# Substitutions in a minibinder against an HxlR-type helix-turn-helix protein

A phenylalanine surrounded by arginines marked the binding site on the target, an HTH hxlR-type domain-containing protein from Actinomycetes. Beside it lay a loop with consecutive prolines, leading into a strand.

Target sequence: MGGYSEESEHVKGVGHMTTLNRPGAPDEHACGIDTAMEVIGGKWKVLILWALHEHPSRRFGELRRLLPGVSEKVLASHLREMETDGIVRRVSYDEVPPRVEYSLTDDGTRLNDALGPLAAWGRGRAKR

Starting minibinder, 63 residues: SKYEELYERLLRQAKAAIAEGEEAVDNKLDSLLVALDKAESEQEERVLFAVLIYIHRNYFDAQ

This is the structural model for those sequences.
């Protein structure tokens, strides 16, 4: 997402019909970052993405063990939100006892990959 | 109340799972998650989360 060009915005509709037609979104870069932050806001969702990227699927207890300090309520709520946002897939096997597994969707994998350079930048900054 | 009875039943199950080990605890956690999806009231959700917190404190924190 580099700088913006006005040309595609100039050709859309009577005014501008851009991807930035939301109120208060001044340019495409700022709108895209806001959207990403809505999905990954807070420290736990990024860690959940990472944990699910490291293995094809994980149960709730496995995630809980990888994320010391997260409350079960927060973890359950975040997984539901991430499923609703389309970045986490949940599979429930109807058996006795039931088994529930979580994994990344294709979109979740792309989101996690996009965070790699940011994590690298952050690690470099913390060493200063 | 029916919520007190639910809590006591689930707590006995959680204690048994903890005594049995990791697989039983994971099975109980998944059962609680399914129950949360099907919960019909805030009181039921509170009971389910209370059992989850019990497992946290008595299994995960005790490890």
């Amino acid at each position: 997402m580099g700088g913006y060009s006005e040309e595609s915005e100039h050709v859309k509709g009577v005014g501008h019909m851009t991807t930035l037609n939301r109120p208060g979104a001044p340019d495409e870069h700022a709108c895209g970052i806001d959207t990403a932050m809505e999905v990954i806001g807070g420290k736990w969702k990024v860690l959940i993405l990472w944990a699910l990227h490291e293995h094809p699927s994980r149960r709730f207890g496995e995630l809980r063990r990888l994320l010391p300090g997260v409350s079960e309520k927060v973890l359950a709520s975040h997984l539901r939100e991430m499923e609703t946002d389309g970045i986490v897939r949940r599979v429930s096997y109807d058996e006795v006892p039931p088994r529930v597994e979580y994994s990344l969707t294709d979109d979740g994998t792309r989101l996690n990959d996009a965070l790699g350079p940011l994590a690298a930048w952050g690690r470099g900054r913390a060493k200063r | 109340s029916k919520y007190e009875e639910l809590y006591e039943r689930l707590l006995r199950q959680a204690k048994a799972a903890i005594a049995e080990g990791e697989e039983a605890v994971d099975n109980k956690l998944d059962s609680l998650l399914v129950a949360l999806d099907k919960a019909e009231s805030e009181q039921e959700e509170r009971v389910l989360f209370a059992v989850l917190i019990y497992i946290h404190r008595n299994y995960f924190d005790a490890q």

The binder met this site with its second and third helices. Both chains had an F60, distinguished here as target F60 and binder F60. All structures and all changes in binding came from computation, not from measurement.

## 1. D30T

The substitution D30T, in binder helix 2, was predicted to weaken binding relative to the start. The aspartate had formed a salt bridge with target R59, rested against R99 and V100, and hydrogen-bonded to the V100 backbone. The variant could not be placed reliably, but a neutral threonine was probably a poor replacement for a carboxylate serving both an arginine and the backbone. The starting design was kept.

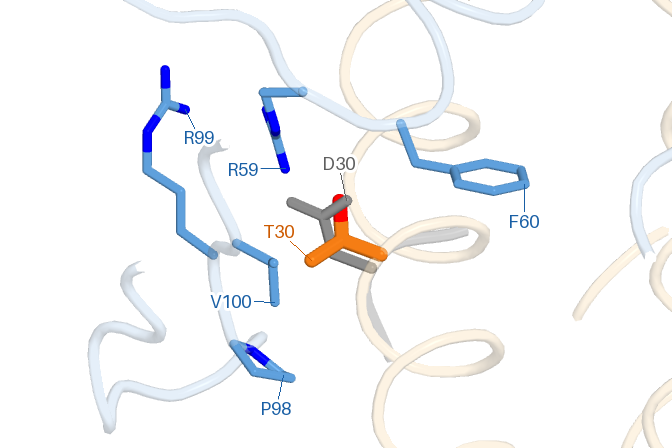
D30T, overlaid on the earlier pose, with the old side chain in gray, the new one in orange, and target R59, F60, P98, R99 and V100 in blue. Dashes in these pictures mark polar contacts in a single prediction; some don't hold up in repeat predictions, and the text doesn't count them.

## 2. E22N and D26N

Predicted affinity decreased with E22N and D26N in helix 2, and neither was kept. Binder E22 had lain against target R65, and binder D26 had formed a salt bridge with it. No dependable pose emerged. Removing negative charge beside the arginine was a plausible cause, though the substitutions were not separated.

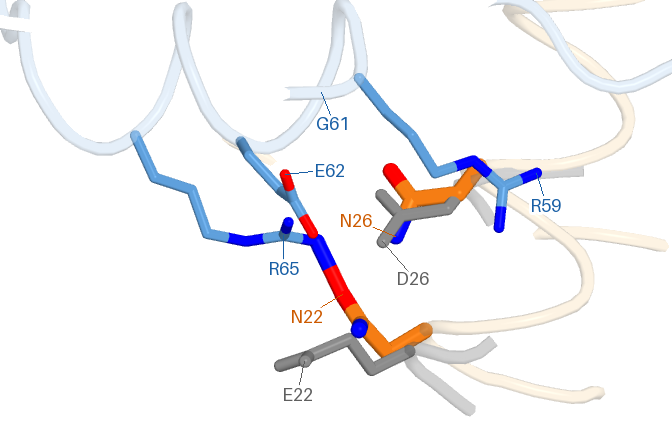
E22N and D26N with target R59, G61, E62 and R65.

## 3. H56N

H56N, in helix 3, was computed to be favorable and entered the best design so far. The histidine had hydrogen-bonded to target R64 and E72. Asparagine kept the bond to R64 and still touched E72, without bonding to it in this model. No added contact explained the gain; perhaps the smaller polar group fitted more easily between these charged residues.

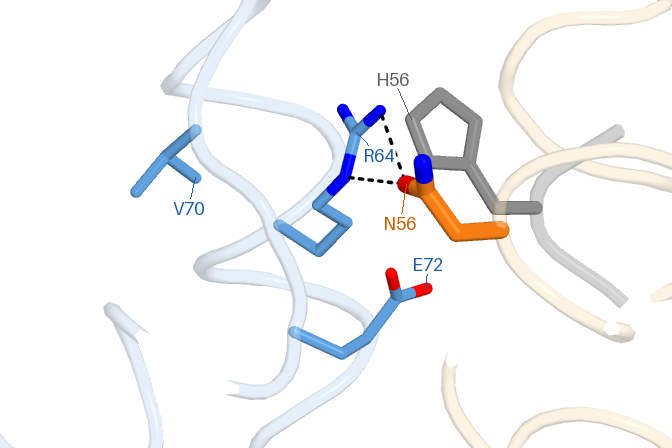
H56N with target R64, V70 and E72.

## 4. F60I

Binder F60I, in helix 3, was predicted to be neutral, so phenylalanine stayed. The ring had contacted target R64, R65 and E72, while isoleucine reached only the arginines. Binder N56 gained a hydrogen bond to target E72, and binder L29 lost contact with target F60. An aromatic ring appeared dispensable here.

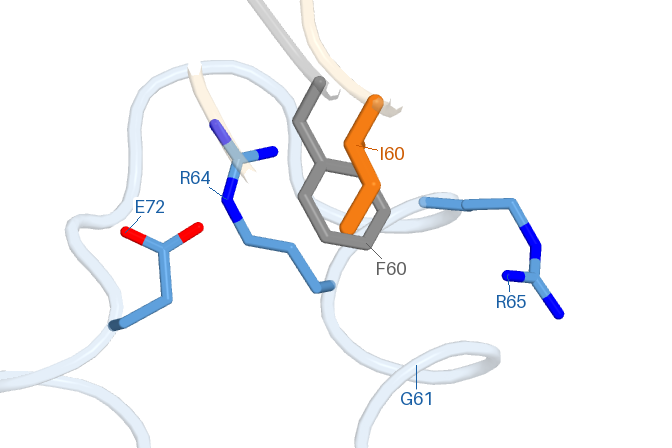
Binder F60I with target G61, R64, R65 and E72.

## 5. F60L

With F60L, the binder was predicted to bind more weakly, and the substitution was dropped. Of the ring's target partners, leucine retained only R64. Binder N56 and L29 changed just as they had with isoleucine, suggesting that the missing contact with target R65 was what separated the two isomers.

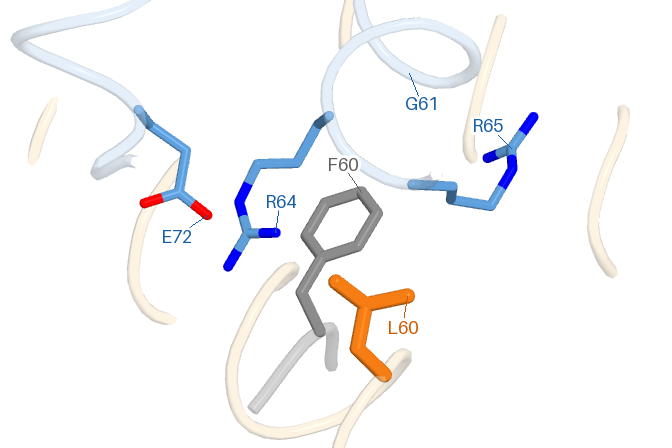
Binder F60L with target G61, R64, R65 and E72.

## 6. F60K

Binder F60K was predicted to be deleterious and was not kept. Lysine made no lasting contact with the target, plausibly because R64 and R65 repelled its positive charge. Binder F49 reached target A76 and binder N56 bonded to target E72, but these gains apparently did not replace the ring's packing.

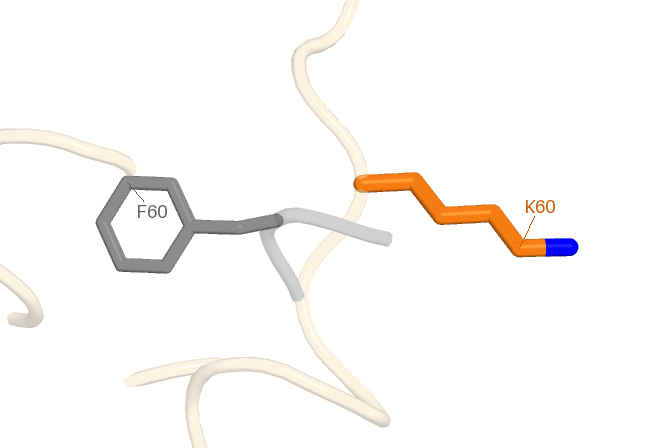
Binder F60K, with the old binder overlaid on the new pose and no target residue near enough to draw.

## 7. R46E and L52M

Together, R46E and L52M in helix 3 were predicted to strengthen binding, and both were carried forward. Leucine had touched target E72, whereas the longer, more flexible methionine also reached target F60. Binder position 46 had no stable target contact before or after, although an acid might better suit the site's positive charge. Either substitution could have contributed.

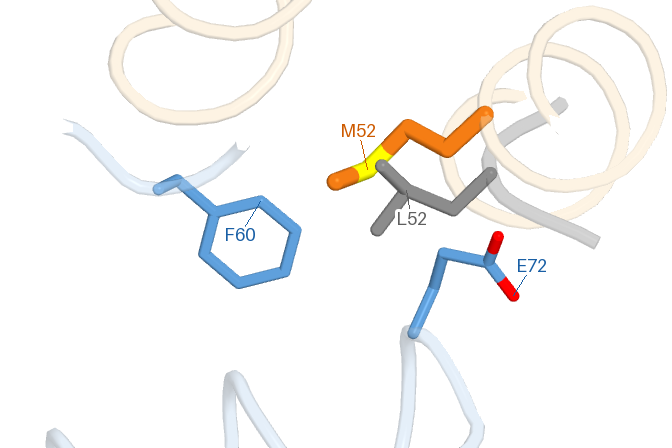
L52M with target F60 and E72.

## 8. N27V and M52H

The pair N27V and M52H was computed to be strongly unfavorable and was discarded. Binder N27, in helix 2, had hydrogen-bonded to target R59 and leaned on P97, while binder M52 had touched target F60 and E72. The new pose was uncertain. Valine's side chain could not supply that hydrogen bond, and histidine may have been too rigid or polar beside the target's ring.

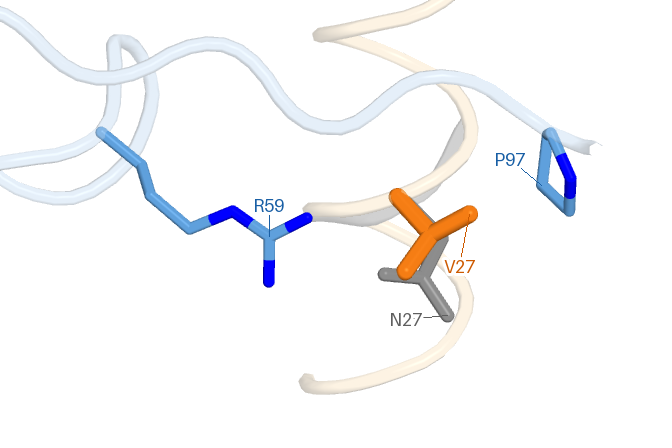
N27V with target R59 and P97.

## 9. E22W

With E22W, predicted affinity decreased sharply. In the best design so far, binder E22 both packed against target R65 and formed a salt bridge with it, whereas tryptophan found no consistent partner. A large ring seemed no substitute for a flexible acid here, and glutamate stayed.

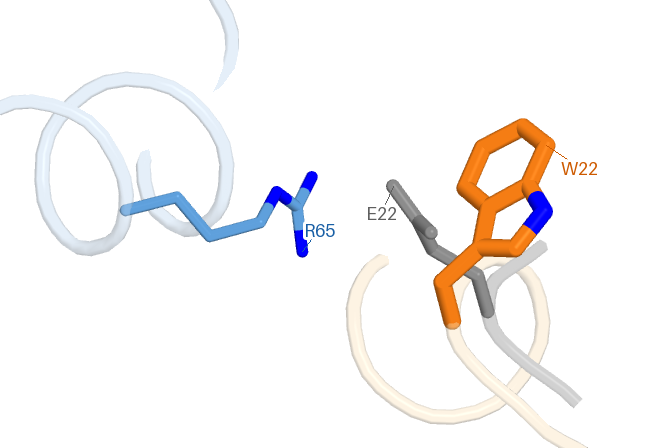
E22W with target R65.

## 10. D26T

D26T was predicted to weaken binding greatly and was set aside. The salt bridge to target R65 gave way to simple packing against target R59. The short, neutral threonine still touched the target, but presumably left the charge of R65 less well compensated.

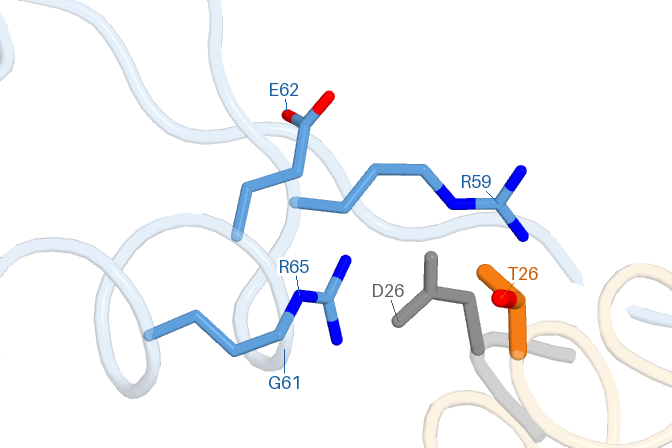
D26T with target R59, G61, E62 and R65.

## 11. M52Y and N56Q

The variant carrying M52Y and N56Q was predicted to bind much more weakly and was not retained. In the best design so far, binder M52 lay against target F60 and E72, and binder N56 hydrogen-bonded to target R64 and E72. Enlarging both side chains, a helical turn apart, may have crowded this patch, but there was no trustworthy pose to confirm it.

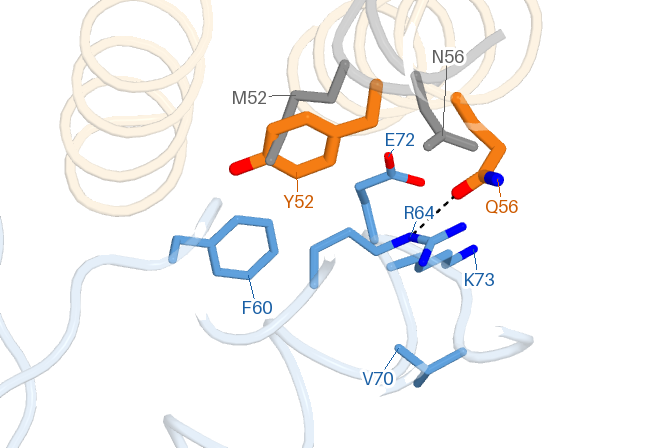
M52Y and N56Q with target F60, R64, V70, E72 and K73.

## 12. D26E and S31N

D26E with S31N, both in helix 2, was predicted to be strongly deleterious, and neither was kept. The new side chains preserved the old contacts: a salt bridge to target R65 from position 26 and packing against target P98 from position 31. However, binder E22 lost its salt bridge to R65, and binder V34 lost touch with P98. The longer side chains may have displaced the helix, though the contacts did not clearly explain so large an effect.

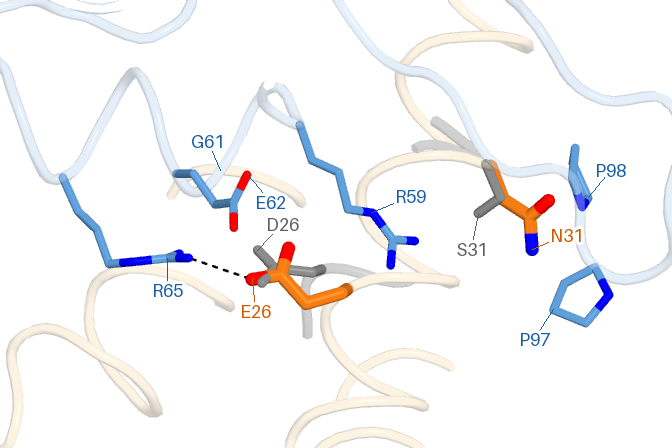
D26E and S31N with target R59, G61, E62, R65, P97 and P98.

## 13. D26K and D30A

Combining D26K and D30A caused a large decrease in predicted affinity, so both aspartates stayed. Binder D26 had paired with target R65, and binder D30 with target R59 and the V100 backbone. The variant's placement was unresolved. Lysine would probably have faced a like charge, while alanine offered neither a charge nor a side-chain hydrogen bond.

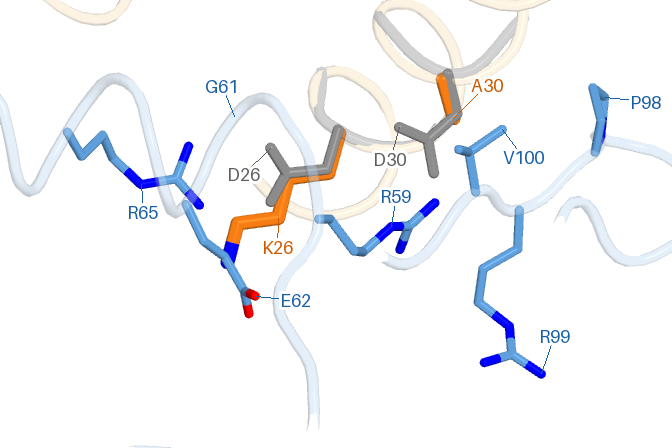
D26K and D30A, overlaid on the earlier pose, with target R59, G61, E62, R65, P98, R99 and V100.

## 14. L33W

L33W, in helix 2, was computed to be highly unfavorable and was dropped. Leucine had touched only target F60. Tryptophan also reached target A76, V100 and Y102, and hydrogen-bonded to Y102. Meanwhile, binder D30 lost its packing against V100, and binder D26 came close to the like charge of target E62. The bulky ring seemed to win its contacts by disturbing those of its neighbors.

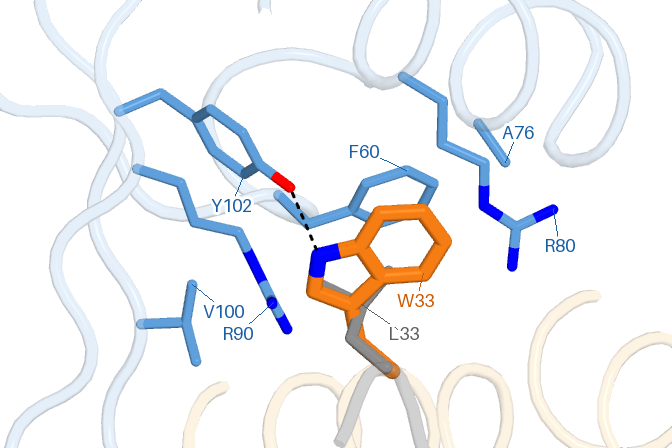
L33W with target F60, A76, R80, R90, V100 and Y102.

## 15. I53G

With I53G, in helix 3, predicted affinity increased greatly, and the variant became the best design so far. Isoleucine and glycine each only grazed target E72, so the contacts did not explain the result. Removing a branched side chain might have let the helix settle more comfortably against the target.

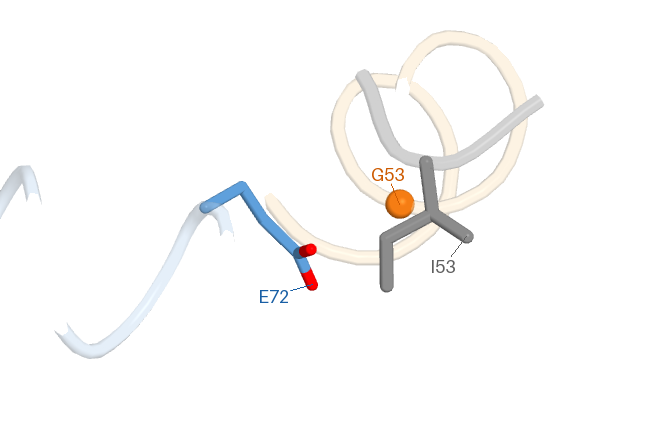
I53G with target E72.

## 16. S31Y

S31Y left predicted affinity essentially unchanged, and serine was retained. Tyrosine rested against target P98 as serine had, suggesting room for a larger residue. Binder E22 lost its salt bridge to target R65 here too, so that loss alone was unlikely to explain trial 12.

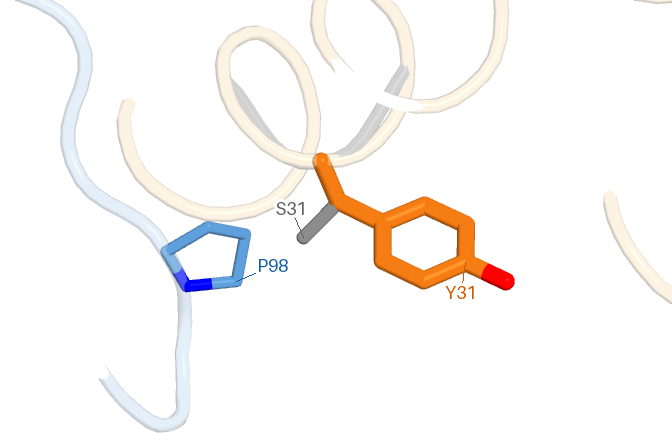
S31Y with target P98.

## The best design and what the predictions favored

The best design overall came from trial 15. It carried R46E, L52M, I53G and H56N, and was predicted to bind much more tightly than the start, in a confidently modelled complex.

Final sequence: SKYEELYERLLRQAKAAIAEGEEAVDNKLDSLLVALDKAESEQEEEVLFAVMGYINRNYFDAQ

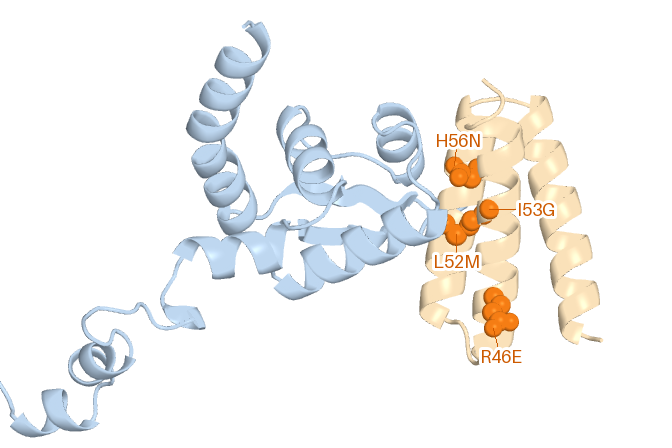
The final complex, with the target in pale blue, the binder in pale orange, and side chains that differ from the start as orange spheres.

On binder helix 2, the predictions favored acids facing the target's arginines: E22 and D26 at R65, and D30 at R59 and the V100 backbone. Binder D37 paired with target R80 and R90 but was never varied. Binder N27 supplied a hydrogen bond to target R59, while binder L29 and L33 covered target F60.

On helix 3, they favored glycine at 53, a compact polar asparagine at 56 between target R64 and E72, and phenylalanine or isoleucine at 60, lying against both target R64 and R65. Methionine at 52, reaching target F60, was favored in combination with glutamate at 46.

The predictions disfavored removing the interface acids, placing lysine near the target's arginines, and putting tryptophan at binder position 33 or leucine at 60. Enlarging binder positions 26 and 31 together, or 52 and 56 together, was also computed to be costly. Complementary charge and suitable size appeared to matter more than additional contacts.